User: The target is the transcription and mRNA export factor SUS1.

Target sequence: MDDAEKHQCKIVIDEKLVRTGEKDKLKEYLRLRLVESGWRDKLKAHCKEVVKAKGTSNASIDELIKEITPQARAMVPENIKAELHSRIRRFLNESET

Starting minibinder sequence: NNLLLSSDGIMDKVNEIIESAKDFFPIMVRIIVLIILIKMGAPGKKKLKKELKEAKKELKKLL

Structure prediction before any mutation:
Amino acid sequence: MDDAEKHQCKIVIDEKLVRTGEKDKLKEYLRLRLVESGWRDKLKAHCKEVVKAKGTSNASIDELIKEITPQARAMVPENIKAELHSRIRRFLNESET
Amino acid sequence: NNLLLSSDGIMDKVNEIIESAKDFFPIMVRIIVLIILIKMGAPGKKKLKKELKEAKKELKKLL
């Protein structure tokens, strides 16, 4: 499948997920699973390292958030990503009835 | 079967969903950073506690 066909497939999938409300359900599922997992503990450890390196008197909270947030997204556990993958696959298979 | 998706295409969508949860991740980081700063004795403790209370309210809106 070439790049143009991959781009068109992503558009069709996204439209289907948005139109049916499934994208919003997947986002809610992600949030709940992250709260239930060890993700917060791992993120807390990373945040402590960043704060210690910058010091408490010179820390801009907004700058810390901007610096750390990409890592927080990167720390999403692989098992949660696999769960999202499975839900999307099942959704797409079931919607073809 | 009319499914056009490869496993790679579905994984790209998973990563897009993670990126599109944009308000959740910075709110969680904000809460954690504020707690750490308060415990470490950062200046402006009253303001930090107010910001923490507000951030927790916003998290509840997302959950």

All structures and binding outcomes here are computed, not measured.

The first step mutates the binder with V14Y, A21Q and I32M. Val14 touches target Lys81, Leu84 and His85, Ala21 grazes target Leu30, and Ile32 meets target Leu43, Lys44 and Cys47. Is that a gain or a loss?

Reply: Neither one is predicted, so the start remains the current lead. Gln21 hydrogen-bonds to target Arg31 and Met32 adds target Arg40, but Tyr14 loses target His85. These changes may cancel out.

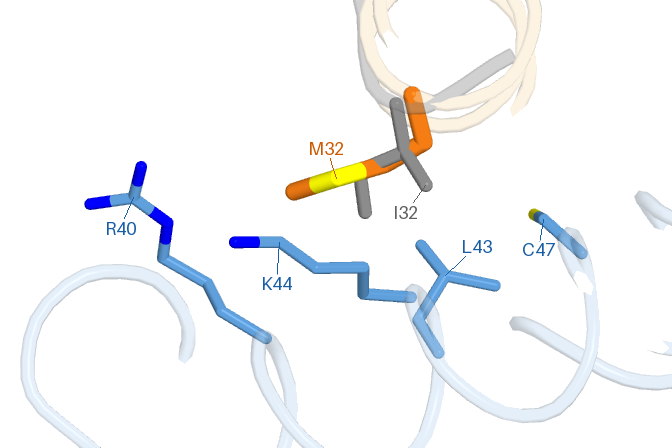
I32M beside target Arg40, Leu43, Lys44 and Cys47, with the old side chain gray, the new one orange and target residues blue. Only one of the repeated predictions is pictured each time, with dashes for its possible hydrogen bonds; some don't hold up in repeat predictions, and the text doesn't count them.

User: Is there any benefit from P26V with V29T? Pro26 rests on target Thr69, and Val29 on target Leu43, Ile65 and Ile68.

Reply: Yes, a predicted benefit, and this becomes the current lead. Val26 only brushes target Ile65 and Thr69, while Thr29 loses target Leu43. Binder Ser20 gains a hydrogen bond to target Lys27, but the local contacts don't explain the improvement.

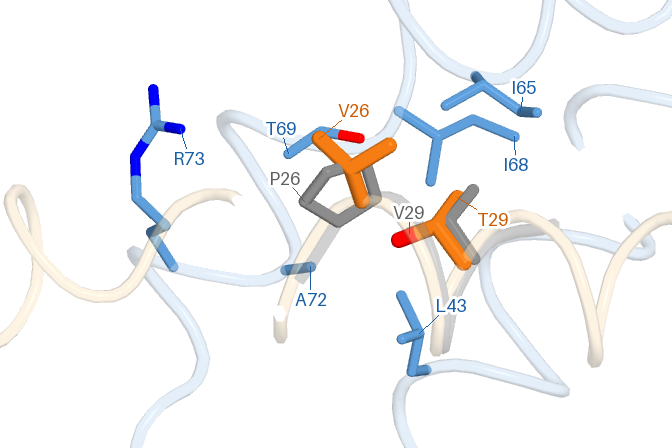
P26V and V29T near target Leu43, Ile65, Ile68 and Thr69.

User: Which way would I18D with F25T move predicted binding? Ile18 contacts target Arg73, Val76 and Lys81, and Phe25 lies among target Leu30, Leu34, Trp39, Ala72, Arg73 and Val76.

Reply: Sharply downward, in the prediction. Asp18 forms a salt bridge with target Lys81, but Thr25 keeps only target Trp39 and Ala72. Small polar side chains probably leave this hydrophobic patch underfilled.

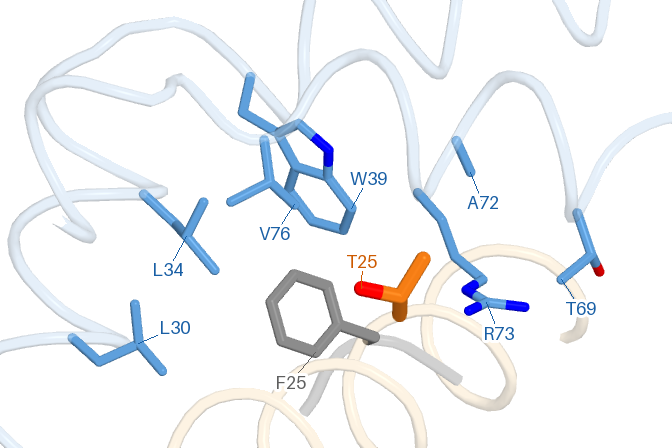
F25T among target Leu30, Leu34, Trp39, Ala72 and Val76.

User: Is a variant with K13I and L62Y predicted to bind more tightly than the current lead? Lys13 pairs with target Asp14 and touches target Leu17 and Ile88, while Leu62's backbone hydrogen-bonds to target Arg31.

Reply: Yes, it is predicted to, and both mutations carry forward. Binder Ile13 settles against target Ile13 and Ile88, and Tyr62 keeps the backbone bond while also leaning on target Arg31. The added packing may outweigh the lost salt bridge.

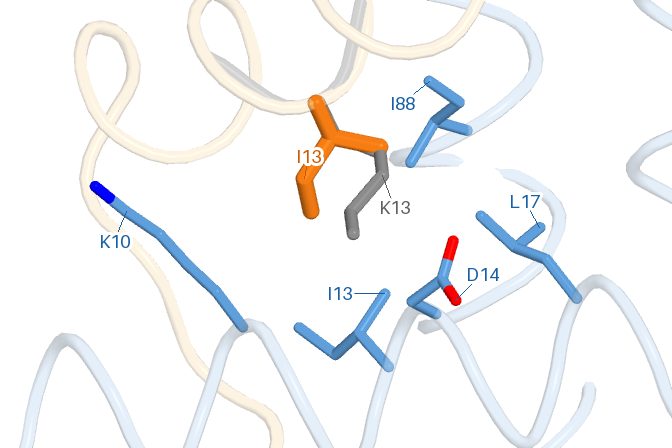
K13I beside target Ile13, Asp14, Leu17 and Ile88.

User: Would T29V with Y62L tighten or loosen the modelled grip? Thr29 touches target Ile65 and Ile68, and Tyr62 lies against target Arg31.

Reply: Neither, by prediction, so the current lead stays. Val29 regains target Leu43, and Leu62 keeps only its backbone bond. Unless these offset each other, P26V and K13I may have mattered more in their respective steps.

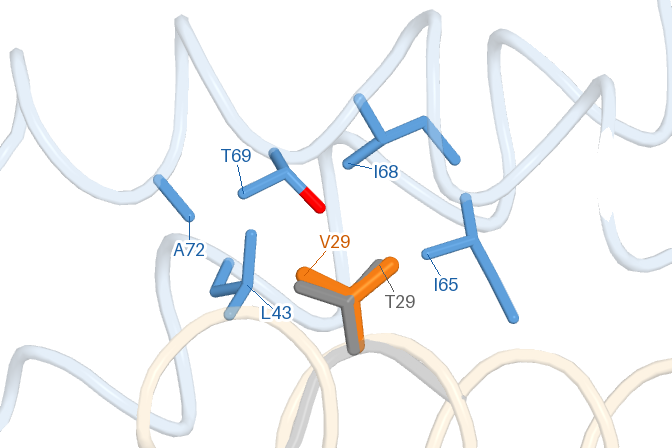
T29V near target Leu43, Ile65 and Ile68.

User: What follows from L4K, V26F and R30F? Leu4 skims target Met1, Cys9 and Glu96, and Val26 skims target Ile65 and Thr69. Arg30 forms a salt bridge with target Asp62 and touches Ile65.

Reply: Decline, as modelled. Both phenylalanines reach target Ile65 and Phe30 adds target Ile61, but the salt bridge goes, and Lys4 stays peripheral. Extra bulk may fit poorly here, though no single mutation can be blamed.

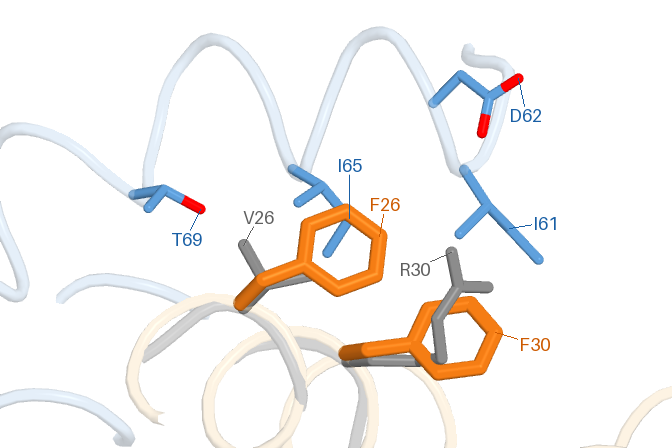
V26F and R30F near target Ile61, Asp62, Ile65 and Thr69.

User: Is R30Y with K39Q a gain or a loss? Arg30 holds target Asp62 and Ile65, while binder Lys39 has no lasting partner.

Reply: Neither is expected, and the current lead stands. Tyr30 rests on target Ile61 and Ile65, and Gln39 grazes target Lys44 and Lys48. The salt bridge seems dispensable when packing replaces it.

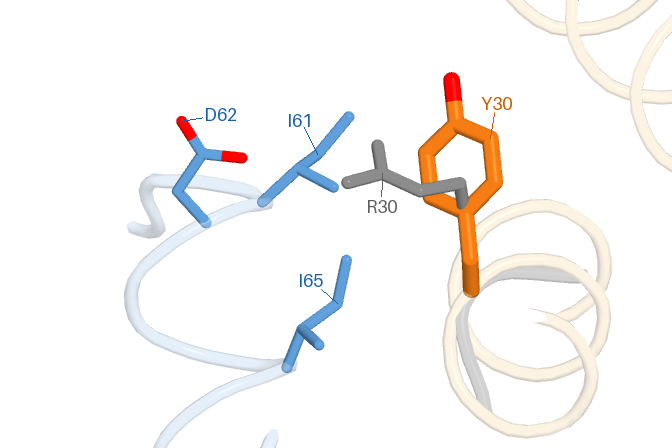
R30Y beside target Ile61, Asp62 and Ile65.

User: Any benefit from V26P with T29V? Val26 lightly touches target Ile65 and Thr69, and Thr29 sits on target Ile65 and Ile68.

Reply: None; the pair is a predicted liability. Pro26 rests on target Thr69, and Val29 keeps the same two isoleucines. This agrees with the second step, which it reverses, though the contacts offer no clear cause.

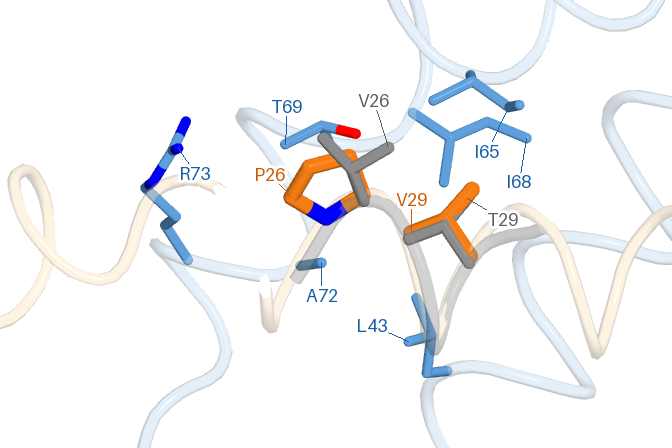
V26P and T29V near target Ile65, Ile68 and Thr69.

User: In what direction would R30S, V33E and A42M move predicted binding? Arg30 engages target Asp62 and Ile65, Val33 meets target Cys47 and Leu64, and Ala42 touches target Thr56.

Reply: Steeply downward, as computed. No reliable bound arrangement emerges, so the new contacts are unknown. Putting a charge into Val33's nonpolar site is a plausible cause, but it isn't tested alone.

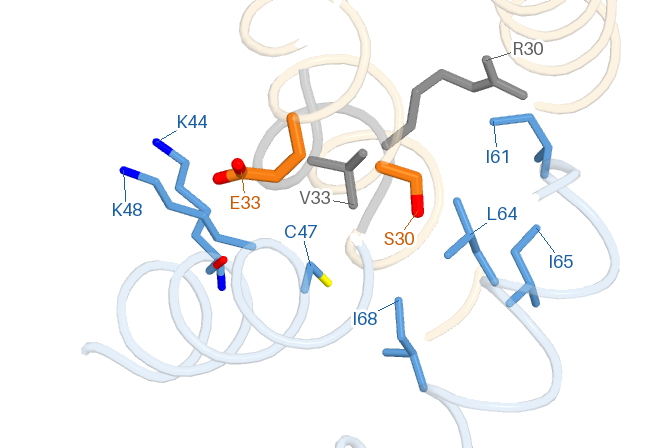
V33E and R30S with target Cys47, Ile61, Leu64 and Ile65.

User: Is a variant with N2F, A21L and F24P expected to bind more tightly? Binder Asn2 has no steady partner, Ala21 grazes target Lys27 and Leu30, and Phe24 lies against target Arg31, Leu34 and Trp39.

Reply: No; predicted binding is far weaker. Phe2 finds target Val12, Ile13 and Leu92, and Leu21 meets target Leu30, but Pro24 makes no lasting contact. Losing the aromatic ring probably costs more than those additions return.

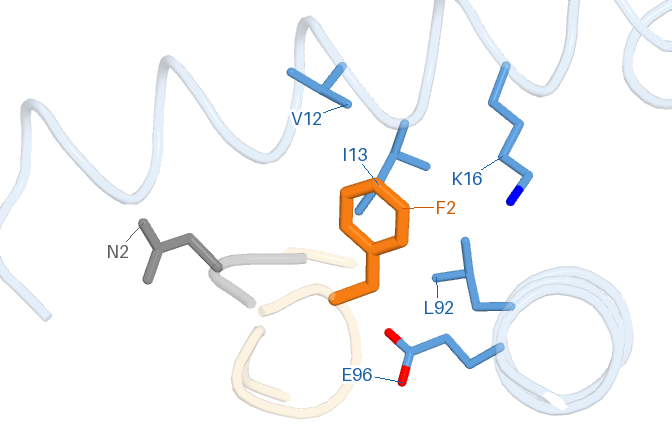
N2F near target Val12, Ile13, Leu92 and Glu96, with the old binder laid onto the new pose.

User: Would F24Y with F25I tighten or loosen the modelled grip? Both phenylalanines touch target Leu34 and Trp39. The first also reaches target Arg31, and the second Leu30, Ala72, Arg73 and Val76.

Reply: Loosen it greatly, the prediction says. Tyr24 merely brushes target Trp39, which is also Ile25's only remaining partner. The site appears to need phenylalanine's shape as well as its hydrophobicity.

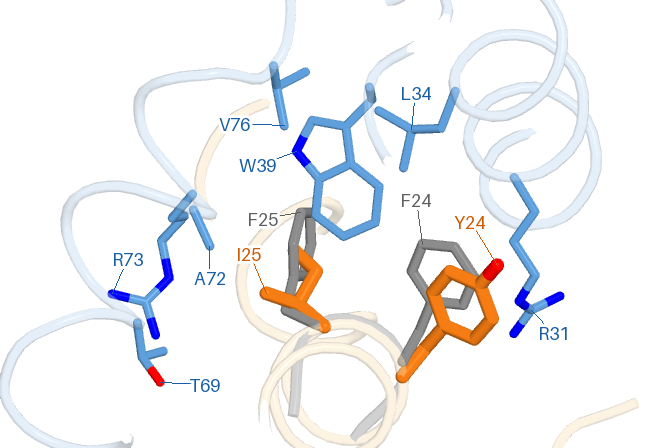
F24Y and F25I among target Arg31, Leu34, Trp39 and Val76.

User: What verdict describes S20W with M28W? Ser20 skims target Lys23 and Lys27, and Met28 rests on target Trp39 and Arg40.

Reply: Decline, and a large predicted one. Trp20 contacts target Asp14, Lys23 and Lys27, and Trp28 keeps methionine's partners, while binder Phe25 loses target Leu30. The big rings may disturb the fit, though the contacts don't explain so large a drop.

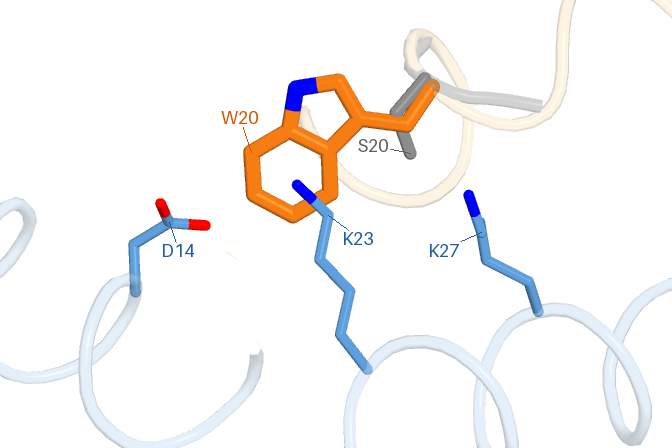
S20W beside target Asp14, Lys23 and Lys27.

User: Is M11F with I32W a gain or a loss? Met11 touches target His85, and Ile32 touches target Leu43, Lys44 and Cys47.

Reply: Neither, as modelled, so the current lead is kept. Both retain their partners, Phe11 adds target Lys81, and Trp32 hydrogen-bonds to the backbone of target Arg40. These sites seem to accept bulk without rewarding it.

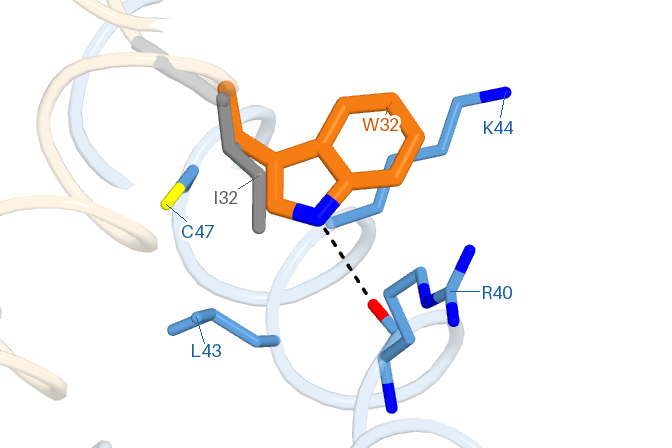
I32W beside target Arg40, Leu43, Lys44 and Cys47.

User: Any benefit from L4E with V26I? Leu4 grazes target Met1, Cys9 and Glu96, and Val26 grazes target Ile65 and Thr69.

Reply: No predicted benefit and no harm, and neither is kept. Glu4 skims target Met1 and Cys9, and Ile26 keeps valine's light contacts. Both probably touch too little for these swaps to matter.

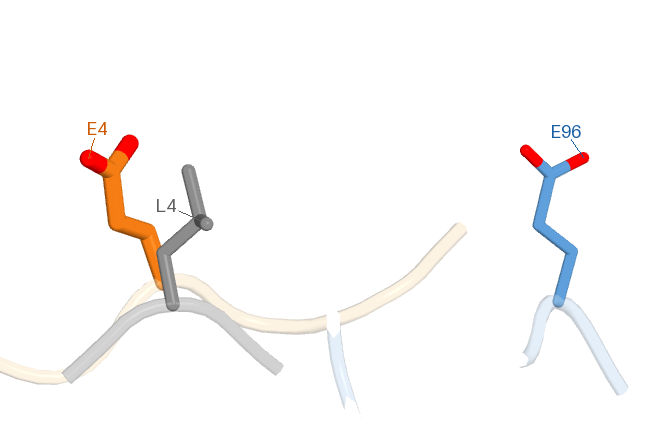
L4E near target Glu96.

User: Which way would A21N, V26P and T29V move computed binding? Ala21 brushes target Lys27 and Leu30, Val26 brushes target Ile65 and Thr69, and Thr29 sits on target Ile65 and Ile68.

Reply: Upward, by prediction, making this the current lead. Pro26 meets target Thr69, and Val29 keeps both isoleucines. Asn21, in the loop between the binder's first two helices, lies against target Lys27 and Arg31, hydrogen-bonding to Arg31 and, through its own backbone, to target Arg73. The other two mutations are unfavorable without it, so A21N earns the credit, probably by anchoring the loop.

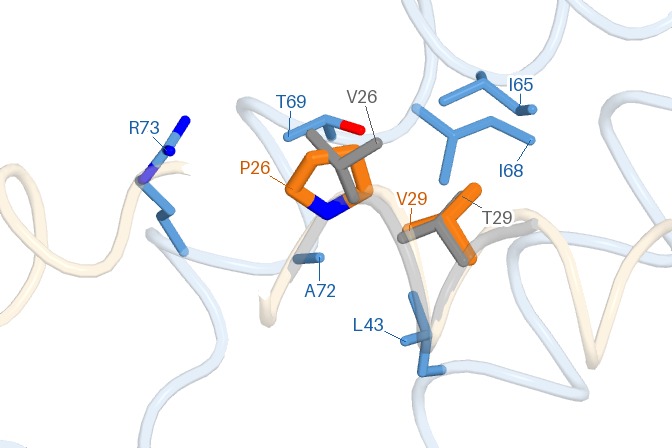
V26P and T29V beside target Ile65, Ile68 and Thr69.

User: Is a variant with V14E and A42N predicted to bind more tightly than the current lead? Val14 contacts target Lys81, Leu84 and His85, and Ala42 contacts target Thr56.

Reply: No, predicted binding is essentially unchanged, and the current lead stays. Asn42 keeps target Thr56. Glu14 hydrogen-bonds to target His85 while binder Ser7 loses its bonds there, which may be an even trade.

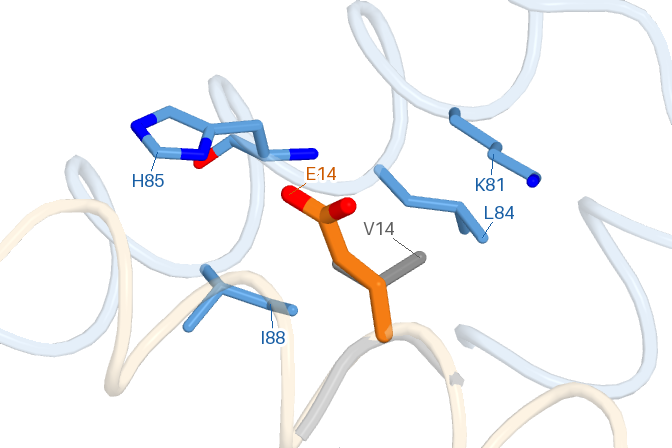
V14E beside target Lys81, Leu84, His85 and Ile88.

User: Would D8H with F24D tighten or loosen the predicted grip? Binder Asp8 has no regular partner, while Phe24 lies against target Arg31, Leu34, Val35 and Trp39.

Reply: Loosen it severely, as computed. His8 only grazes target Lys6, and Asp24 holds none of the ring's contacts. A small charged residue probably cannot cover this largely nonpolar surface.

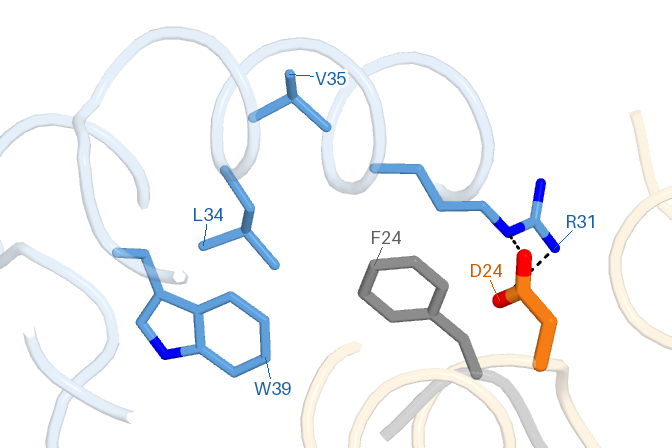
F24D near target Arg31, Leu34, Val35 and Trp39.

User: Which design ranks highest overall?

Reply: The one from the A21N step, with a confidently modelled interface and far better predicted binding than the start. Positions 26 and 29 are back to their starting residues, leaving K13I, A21N and L62Y as the net mutations.

Final sequence: NNLLLSSDGIMDIVNEIIESNKDFFPIMVRIIVLIILIKMGAPGKKKLKKELKEAKKELKKYL

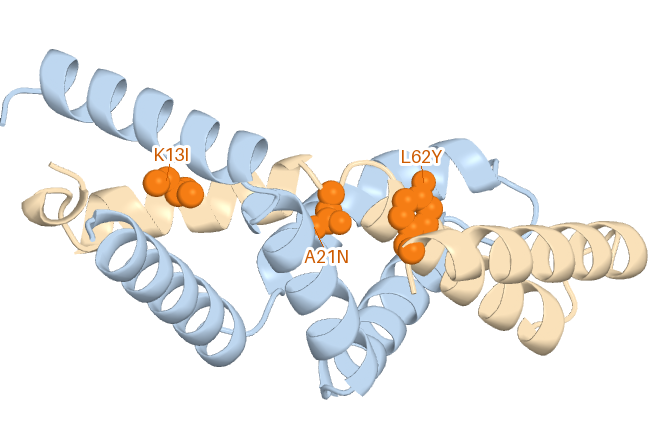
The whole final complex, with the target pale blue, the binder pale orange and side chains that differ from the start as orange spheres.

User: What does SUS1 want from a binder?

Reply: The predictions favor phenylalanine at binder positions 24 and 25, against the patch around target Leu34 and Trp39. Every variant replacing either fares far worse, though each carries more than one mutation. They also favor asparagine at 21, linking target Arg31 and Arg73, and isoleucine at 13, against target Ile13 and Ile88, which arrives alongside a seemingly optional tyrosine at 62.

Nonpolar side chains carry much of the remaining modelled interface: binder Ile10, Ile17 and Ile18 on the first helix, and Met28, Ile32, Val33 and Ile36 on the second. Binder positions 11, 14, 30 and 32 tolerate some quite different residues, so extra contacts alone promise no gain. The predictions disfavor variants with acidic residues at 18, 24 or 33, or with tryptophans at both 20 and 28.